Substitutions in a nanobody against a Nocardia recombinase domain protein

The starting design was a 115-residue nanobody (VHH) that set all three CDR loops against its target, a resolvase/invertase-type recombinase catalytic domain-containing protein from Nocardia. Every structure and effect described here came from prediction, not measurement. Residues are numbered sequentially along each chain, not by an antibody scheme.

Target sequence: MSVPTYHGVPTALGYLRQDVSGDGQAWDEAGMRSLAKRFGYTLTHTIVVAADTPEPIEALASTARRTGVDCVIVPSTEHFDGEKVPTTLTRLVDVITVRPVHTYERWTLSPSCCHDTDKGPA

Starting nanobody: QVQLQESGGGLVQAGGSLRLSCAVSGITIAFYILYWYRQAPGKQRELVAIIGRFGTTKYADSAKGRFTISRDNTKNTVYLQMDNLKPEDTAVYYCNADRPRGDYWGQGTQVTVSS

Structure prediction before any mutation:
Amino acid sequence: MSVPTYHGVPTALGYLRQDVSGDGQAWDEAGMRSLAKRFGYTLTHTIVVAADTPEPIEALASTARRTGVDCVIVPSTEHFDGEKVPTTLTRLVDVITVRPVHTYERWTLSPSCCHDTDKGPA
Amino acid sequence: QVQLQESGGGLVQAGGSLRLSCAVSGITIAFYILYWYRQAPGKQRELVAIIGRFGTTKYADSAKGRFTISRDNTKNTVYLQMDNLKPEDTAVYYCNADRPRGDYWGQGTQVTVSS
């Protein structure tokens, strides 16, 4: 396991389901790496899960929280249940899809007052 | 060392305008979601405006239509344009830069709107 280095440059985790990528997994991983480079992220590694992996989104969220990455990159929303980006992820990080290229910003899937639990002073 | 420094506050008559700036050093704002908050005496701090990394903005109901948040990543500065100011806008205004691994706050700038 690699721990992302916090040097001010944003970092990313990749995420994909093997059963969704199928024979195209190498292509999906290459697309995610290419997008990370174009968007200026350091892609630390890609979490690859099988169809029978229990609670994959909870594990992904836990890894994202522990590592402090700025985003999760996925090939498409088909890699999520119901083809929707989970709010448990967007409360923590941006989620970026490759096909189509789209950014689900952190906080944008929350209510308009998603930060209404006031942040304390520094 | 990270520093957020608000400026542009002051005394203004109702109906007037002010432009707040938050100059940031020690980090680049390009990686952060940026916020303006305000706190009036005796009241809880409240969110005023948000601007995301990619330019999406959101506003508290009290600010909609009158306030505009913007960011200039090349100057490492976030702004709050406040128009049609009302006495109830009187508060200390704070900027905040937020990223998953932590956030930073400014010290605040006083805005006072007289009737």
């Amino acid at each position: 396991m690699s721990v992302p280095t916090y040097h001010g440059v944003p970092t990313a985790l990749g995420y994909l389901r093997q059963d969704v990528s199928g024979d195209g997994q190498a292509w999906d991983e290459a697309g995610m790496r290419s997008l990370a480079k174009r968007f200026g992220y350091t892609l630390t590694h890609t979490i690859v899960v099988a169809a029978d992996t229990p609670e994959p989104i909870e594990a992904l969220a836990s890894t994202a929280r522990r590592t402090g990455v700025d985003c999760v990159i996925v090939p498409s929303t088909e890699h999520f249940d119901g083809e929707k980006v989970p709010t448990t992820l967007t409360r923590l990080v941006d989620v970026i899809t490759v096909r189509p290229v789209h950014t689900y910003e952190r906080w944008t899937l929350s209510p308009s007052c998603c930060h209404d639990t006031d942040k304390g002073p520094a | 060392q990270v520093q957020l420094q608000e400026s542009g506050g002051g005394l203004v008559q109702a109906g007037g305008s002010l432009r707040l700036s938050c100059a940031v050093s020690g980090i680049t704002i390009a990686f952060y979601i940026l916020y303006w908050y305000r706190q009036a005496p005796g009241k809880q701090r409240e969110l005023v405006a948000i601007i995301g990394r990619f330019g999406t903005t959101k506003y508290a109901d009290s600010a909609k239509g009158r306030f505009t948040i913007s960011r200039d990543n090349t100057k490492n500065t976030v702004y709050l344009q406040m128009d049609n100011l009302k006495p109830e806008d009187t508060a200390v205004y704070y900027c905040n830069a937020d990223r998953p691994r932590g956030d930073y706050w400014g010290q605040g700038t006083q805005v006072t709107v007289s009737s």

In CDR1, Phe31 lay on target Val9 and Pro10, and Ile33 on target Arg106. CDR2 reached target Asp94 and the stretch from Thr103 to Trp107. In CDR3, Asp98 paired with target Arg106 and Lys119, and Arg99 with target Asp70, while framework Trp105 rested against the target's C-terminal tail.

1. Arg53Thr replaced a CDR2 arginine that formed a salt bridge with target Asp94, a hydrogen bond to Tyr41 and a backbone hydrogen bond to Glu105. The variant was predicted to bind less strongly, and the starting design remained the reference. The variant could not be placed reliably on the target. In this setting, the shorter side chain may have failed to make up for the arginine's polar contacts.

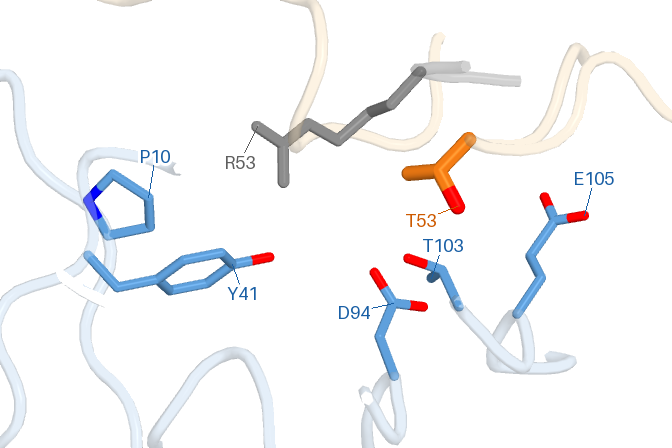
Arg53Thr near target Tyr41, Asp94 and Glu105, with the old side chain gray, the new one orange and target residues blue. These views use one predicted model apiece and draw its polar contacts as dashes; some don't hold up in repeat predictions, and the text doesn't count them.

2. Arg99Met removed a CDR3 arginine that paired with target Asp70 and hydrogen-bonded to the backbone of Gly8. Predicted binding was lower, and no dependable pose emerged. Methionine keeps much of the length but has neither charge nor hydrogen-bond donors, which suggested that the guanidinium group mattered.

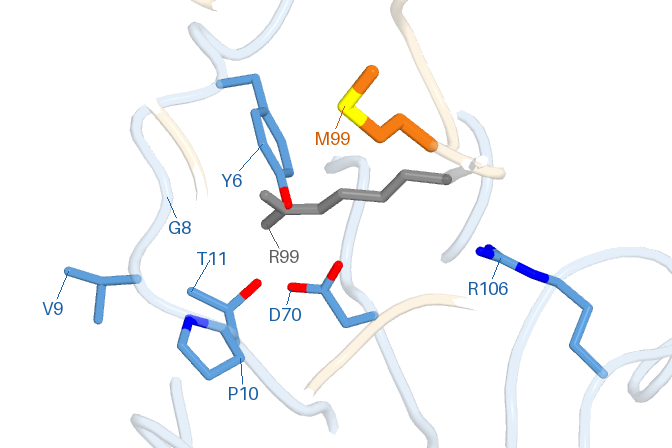
Arg99Met beside target Gly8 and Asp70.

3. Phe54Asp/Lys58Ile/Arg99Glu changed the residues lying against target Thr103 and Glu105, against Trp107, and against Asp70, respectively. With these applied, contact with the target was expected to weaken. The variant's placement was uncertain. New carboxylates near target Glu105 and Asp70 could have been repelled, although no single substitution could be blamed.

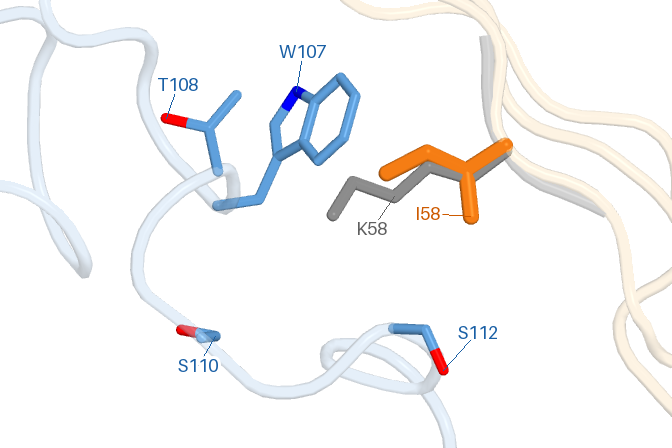
Lys58Ile near target Trp107 and Thr108, with the variant laid onto the earlier design's pose.

4. Phe31Trp enlarged the CDR1 ring that rested on target Val9 and Pro10. Engagement with the target was predicted to be enhanced, and this variant became the reference. The nanobody shifted, Trp31 lay against target Pro10, and binder Arg101 gained a salt bridge to target Asp70. Proline stacks well on a broad aromatic face, so the benefit may have come from the indole, the new ion pair or both.

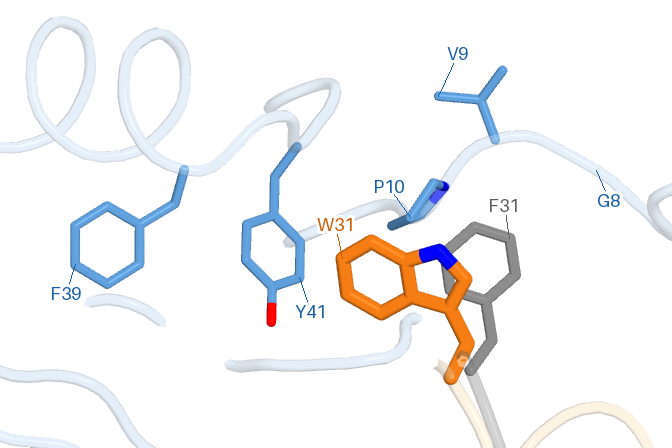
Phe31Trp beside target Gly8, Val9 and Pro10.

5. Gly52Ala/Asn96Gly altered a CDR2 residue that grazed target Glu105 and a CDR3 residue that grazed target Lys119. The pair improved modelled binding and was carried forward. Ala52 now met target Trp107, Gly96 made no lasting contact, and binder Leu47 came against target Pro111. A methyl group filling space beside the indole was a plausible cause, but neither substitution was tested alone.

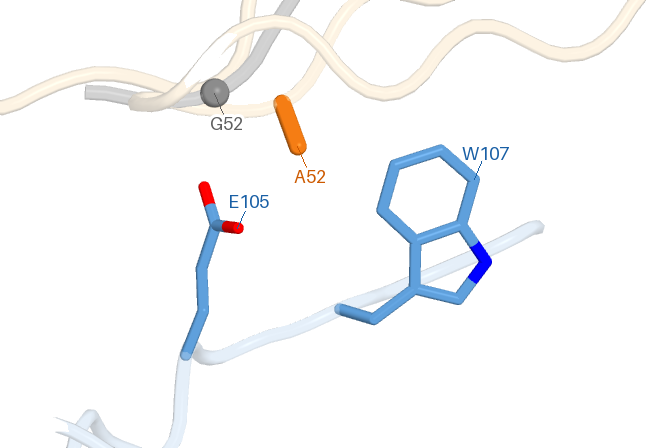
Gly52Ala beside target Glu105 and Trp107.

6. Ile27Leu/Trp31Met/Ile33Trp reworked CDR1, where Ile27 had no stable contact, Trp31 touched target Pro10 and Ile33 touched target Arg106. Judged against the reference, the set conferred greatly diminished predicted binding. Leu27 stayed uninvolved, Met31 kept target Pro10, and Trp33 reached target Asp94 as well as Arg106. Binder Pro100 picked up target Asp70, but Ala52 left target Trp107 and Asp98 lost its backbone hydrogen bond to target Arg106. Bulk at position 33 may have displaced these contacts, though losing the ring at 31 could also have contributed.

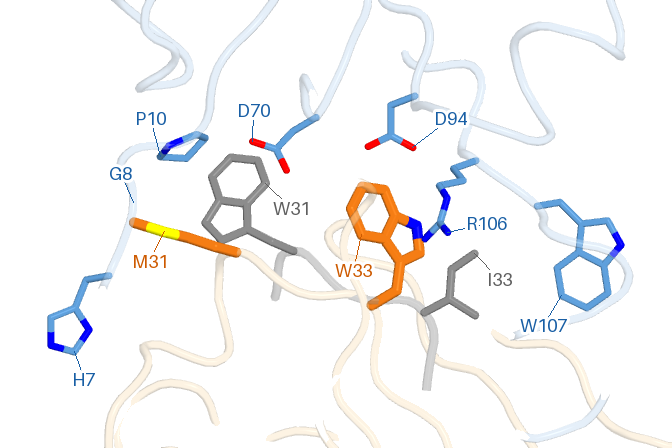
Ile33Trp and Trp31Met with target Pro10, Asp94, Arg106 and Trp107.

7. Arg99Lys exchanged one basic residue for another at the contact with target Asp70 and the Gly8 backbone. The variant was predicted to bind far less strongly, and it had no well-defined pose. Positive charge alone seemed insufficient, perhaps because a lysine amine cannot span a carboxylate and a backbone carbonyl as a guanidinium can.

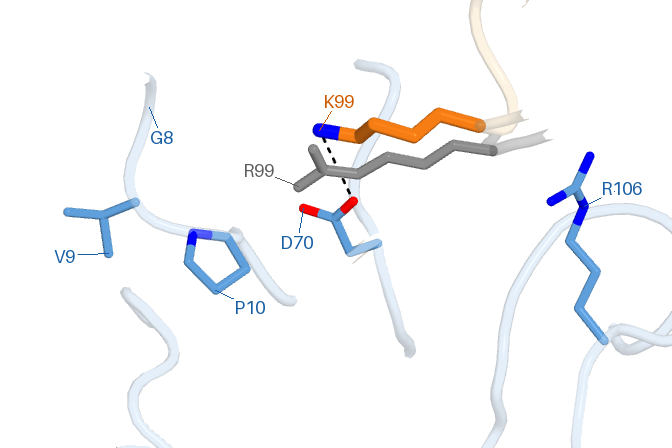
Arg99Lys beside target Gly8 and Asp70.

8. Tyr35Arg/Asp98Trp replaced a CDR1 tyrosine lying on target Pro111 and Cys113, and the CDR3 aspartate that held target Arg106 by a salt bridge and a backbone hydrogen bond. Computed binding was much lower, with no trustworthy placement. Removing an acid and adding a base near target Arg106 was probably unfavorable, though the two effects could not be separated.

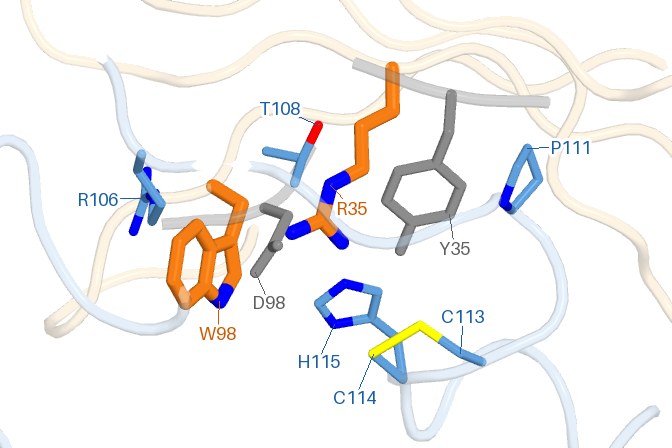
Asp98Trp and Tyr35Arg with target Arg106, Pro111 and Cys113.

9. Pro100Tyr put an aromatic residue where the CDR3 proline touched target Val69 and Arg106. Contact with the target was expected to weaken sharply. The pose was too uncertain for new contacts to be read. Proline may have held the loop in shape for its charged neighbors, or tyrosine may simply have been too large.

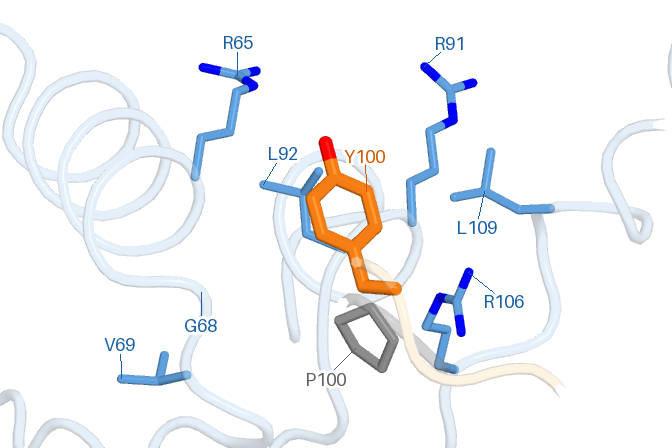
Pro100Tyr among target Gly68, Val69, Leu92 and Arg106.

10. Phe54Val changed the CDR2 residue that covered target Thr103 and Glu105 and made a backbone hydrogen bond to the latter. With valine there, engagement was predicted to be impaired. Val54 retained only its packing against target Glu105, so the small branched side chain apparently could not cover the same surface as the ring.

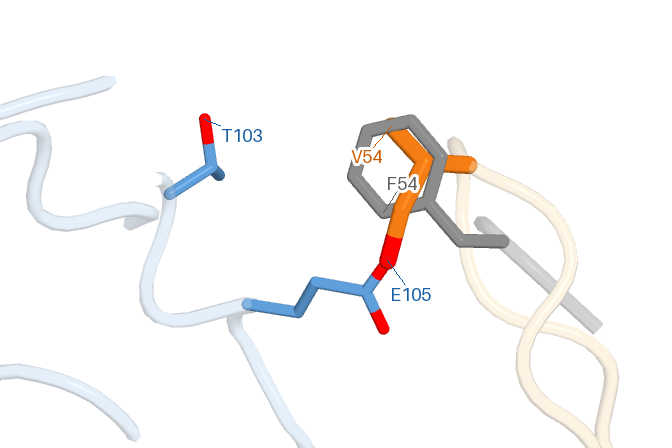
Phe54Val beside target Thr103 and Glu105.

11. Asp98Leu placed a hydrophobic side chain of similar size at the position paired with target Arg106. The substitution severely impaired modelled binding, and the variant found no convincing pose. This time position 98 had changed alone, pointing to the lost carboxylate and its salt bridge as the likely cause.

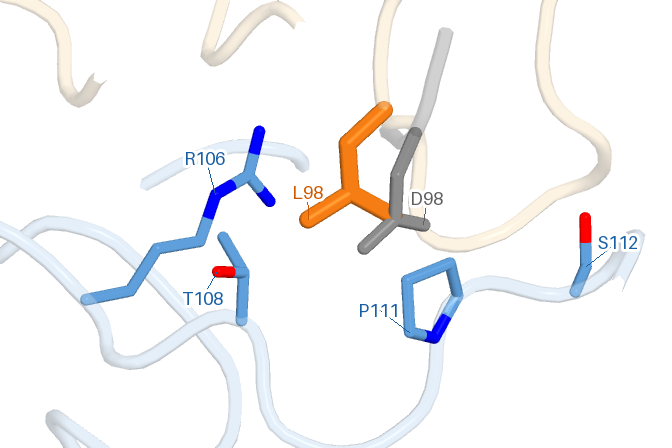
Asp98Leu near target Arg106, Thr108 and Pro111.

12. Ile50Asn introduced an amide where CDR2 leaned on target Trp107 and Pro111. Against the reference, it conferred diminished predicted binding. Asn50 only brushed target Trp107 and Thr108, and binder Thr56 lost its contact with that tryptophan. A polar group was probably a poor match for this nonpolar patch.

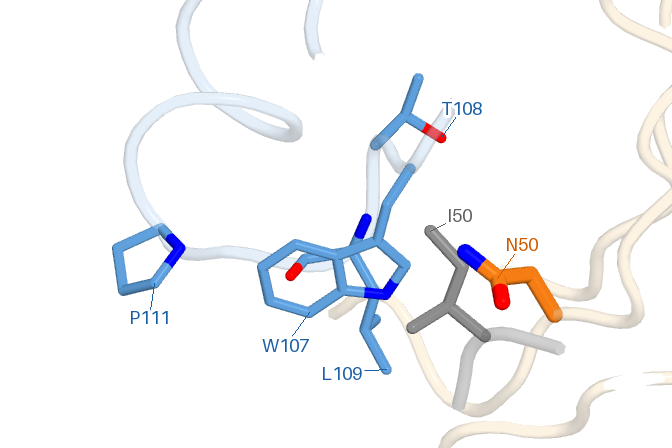
Ile50Asn beside target Trp107, Thr108, Leu109 and Pro111.

13. Arg53Thr was tried again, now alongside Trp31, Ala52 and Gly96. Here the arginine still contacted target Asp94 and Glu105 but lacked its hydrogen bond to Tyr41. The variant was predicted to bind far more strongly, and it became the reference. Thr53 hydrogen-bonded to target Asp94 and the pose shifted: binder Trp31 spread onto target Gly8 and Val9, and Tyr35 met target Leu109, while binder Leu47, Arg99 and Pro100 gave up some packing. The same substitution had been unfavorable in the starting design, so the intervening changes had presumably allowed a seating that suited a short side chain.

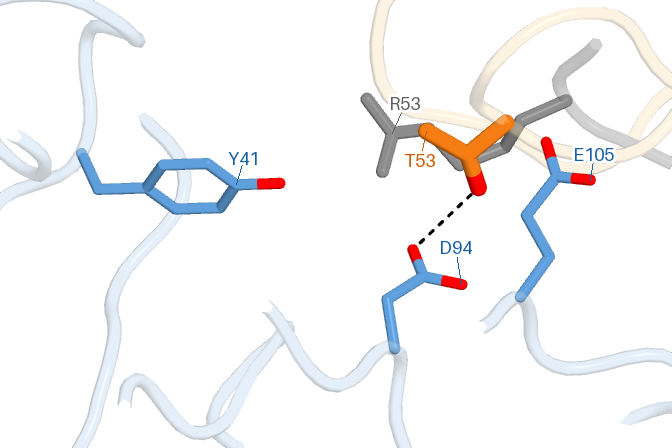
Arg53Thr with target Tyr41, Asp94 and Glu105.

14. Ile33Asn changed a CDR1 residue now nestled among target Arg106, Trp107 and Leu109. Predicted binding was much lower. Asn33 hydrogen-bonded to the backbone of target Arg106, and the nanobody moved, gaining contacts with Lys119 and Gly120 in the target's tail. However, binder Thr53 lost its bond to target Asp94, and Asp98 its contacts with target Leu109 and the Ser110 backbone. The new interactions apparently did not repay the loss of central hydrophobic packing.

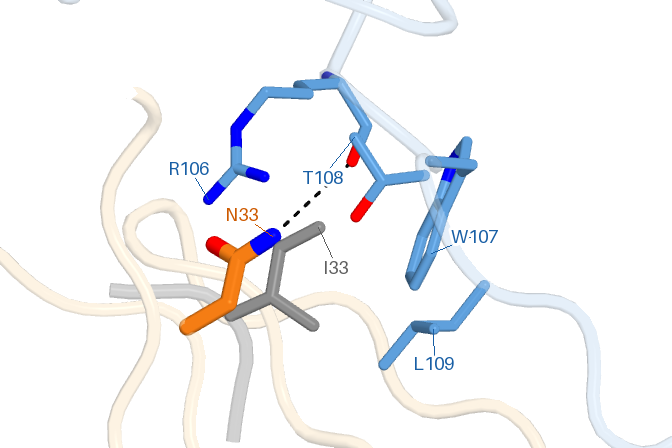
Ile33Asn beside target Arg106, Trp107 and Leu109.

15. Phe54Ile replaced a ring that by now touched target Phe39 and Asp94 as well as Thr103 and Glu105. Contact with the target was expected to weaken greatly. Ile54 kept only target Thr103 and Glu105. In the shifted pose, binder Gly55 lost its backbone hydrogen bond to target Glu105, and Tyr35 and Asp98 left target Leu109, although new contacts formed with the tail. As with valine, a branched aliphatic group seemed unable to stand in for the flat ring.

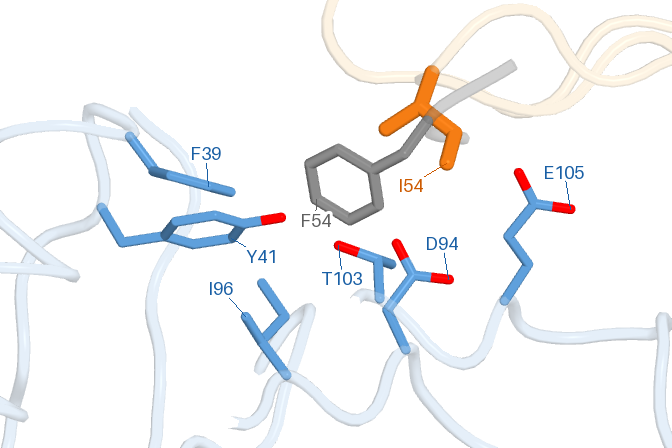
Phe54Ile among target Phe39, Asp94, Thr103 and Glu105.

16. Ile29Val/Asp98Glu/Asp103Asn combined a CDR1 position that had no persistent contact with two in CDR3, where Asp98 engaged target Arg106, Leu109 and Ser110, and Asp103 touched target Cys113. Engagement was predicted to be enhanced, and the set was kept. Glu98 preserved the salt bridge and the contacts with target Leu109 and Ser110, though not the backbone bond to Arg106, and Asn103 added a hydrogen bond to the target's Cys113 backbone. Binder Arg99, Pro100 and Arg101 gained packing against target Tyr6, Gly68 and Val3, respectively, while Pro100 left target Arg106. CDR3 may have settled more favorably, but no one substitution could be credited.

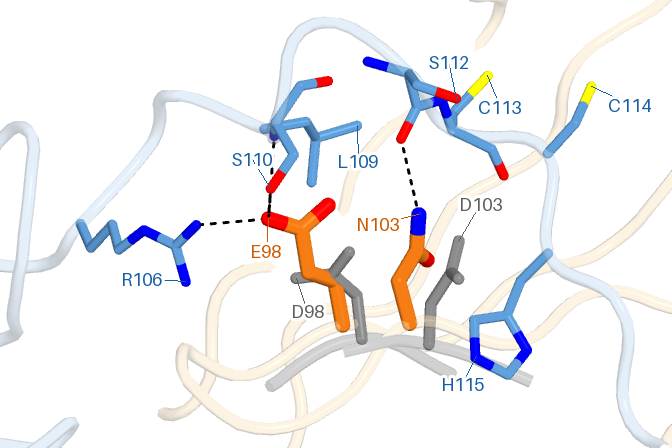
Asp98Glu and Asp103Asn with target Arg106, Leu109, Ser110 and Cys113.

The best design overall carried Ile29Val/Phe31Trp/Gly52Ala/Arg53Thr/Asn96Gly/Asp98Glu/Asp103Asn. It was predicted to bind far better than the starting design, and its interface was modelled with confidence.

Final nanobody: QVQLQESGGGLVQAGGSLRLSCAVSGITVAWYILYWYRQAPGKQRELVAIIATFGTTKYADSAKGRFTISRDNTKNTVYLQMDNLKPEDTAVYYCGAERPRGNYWGQGTQVTVSS

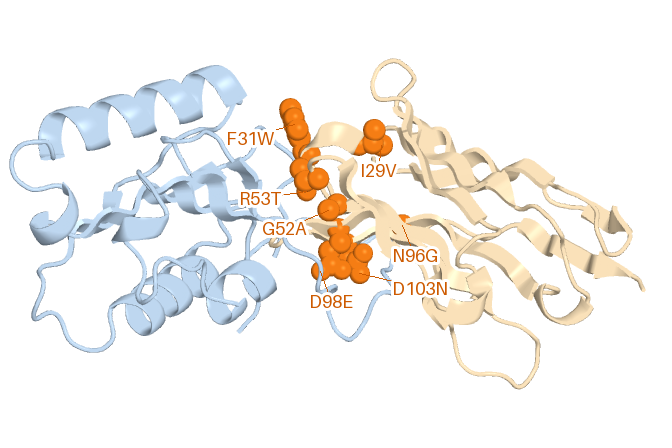
The whole final complex, with the target pale blue, the binder pale orange and side chains that differ from the start as orange spheres.

Taken together, the predictions favored a binder with two charged anchors in CDR3. Position 98 called for an acid facing target Arg106, and position 99 for arginine facing target Asp70 and the Gly8 backbone, where even lysine fell short. Next to them, proline was preferred to tyrosine at 100.

In the other loops, the predictions favored tryptophan at 31 over target Gly8 to Pro10, phenylalanine at 54 among target Phe39, Ile96, Thr103 and Glu105, and isoleucines at 33 and 50 against the target's Arg106 to Leu109 segment. Threonine at 53 suited target Asp94, but only after other substitutions were in place, so a rejected change could deserve another look once the pose had moved. Binder Ala52 and Asn103 made plausible contacts, although each arrived with other changes.

The changes to avoid, on these predictions, were removing either charged anchor, putting asparagine in place of those isoleucines, and trading the ring at 54 for a branched side chain. Extra contacts with the target's C-terminal tail did not compensate for losses at the center of the interface.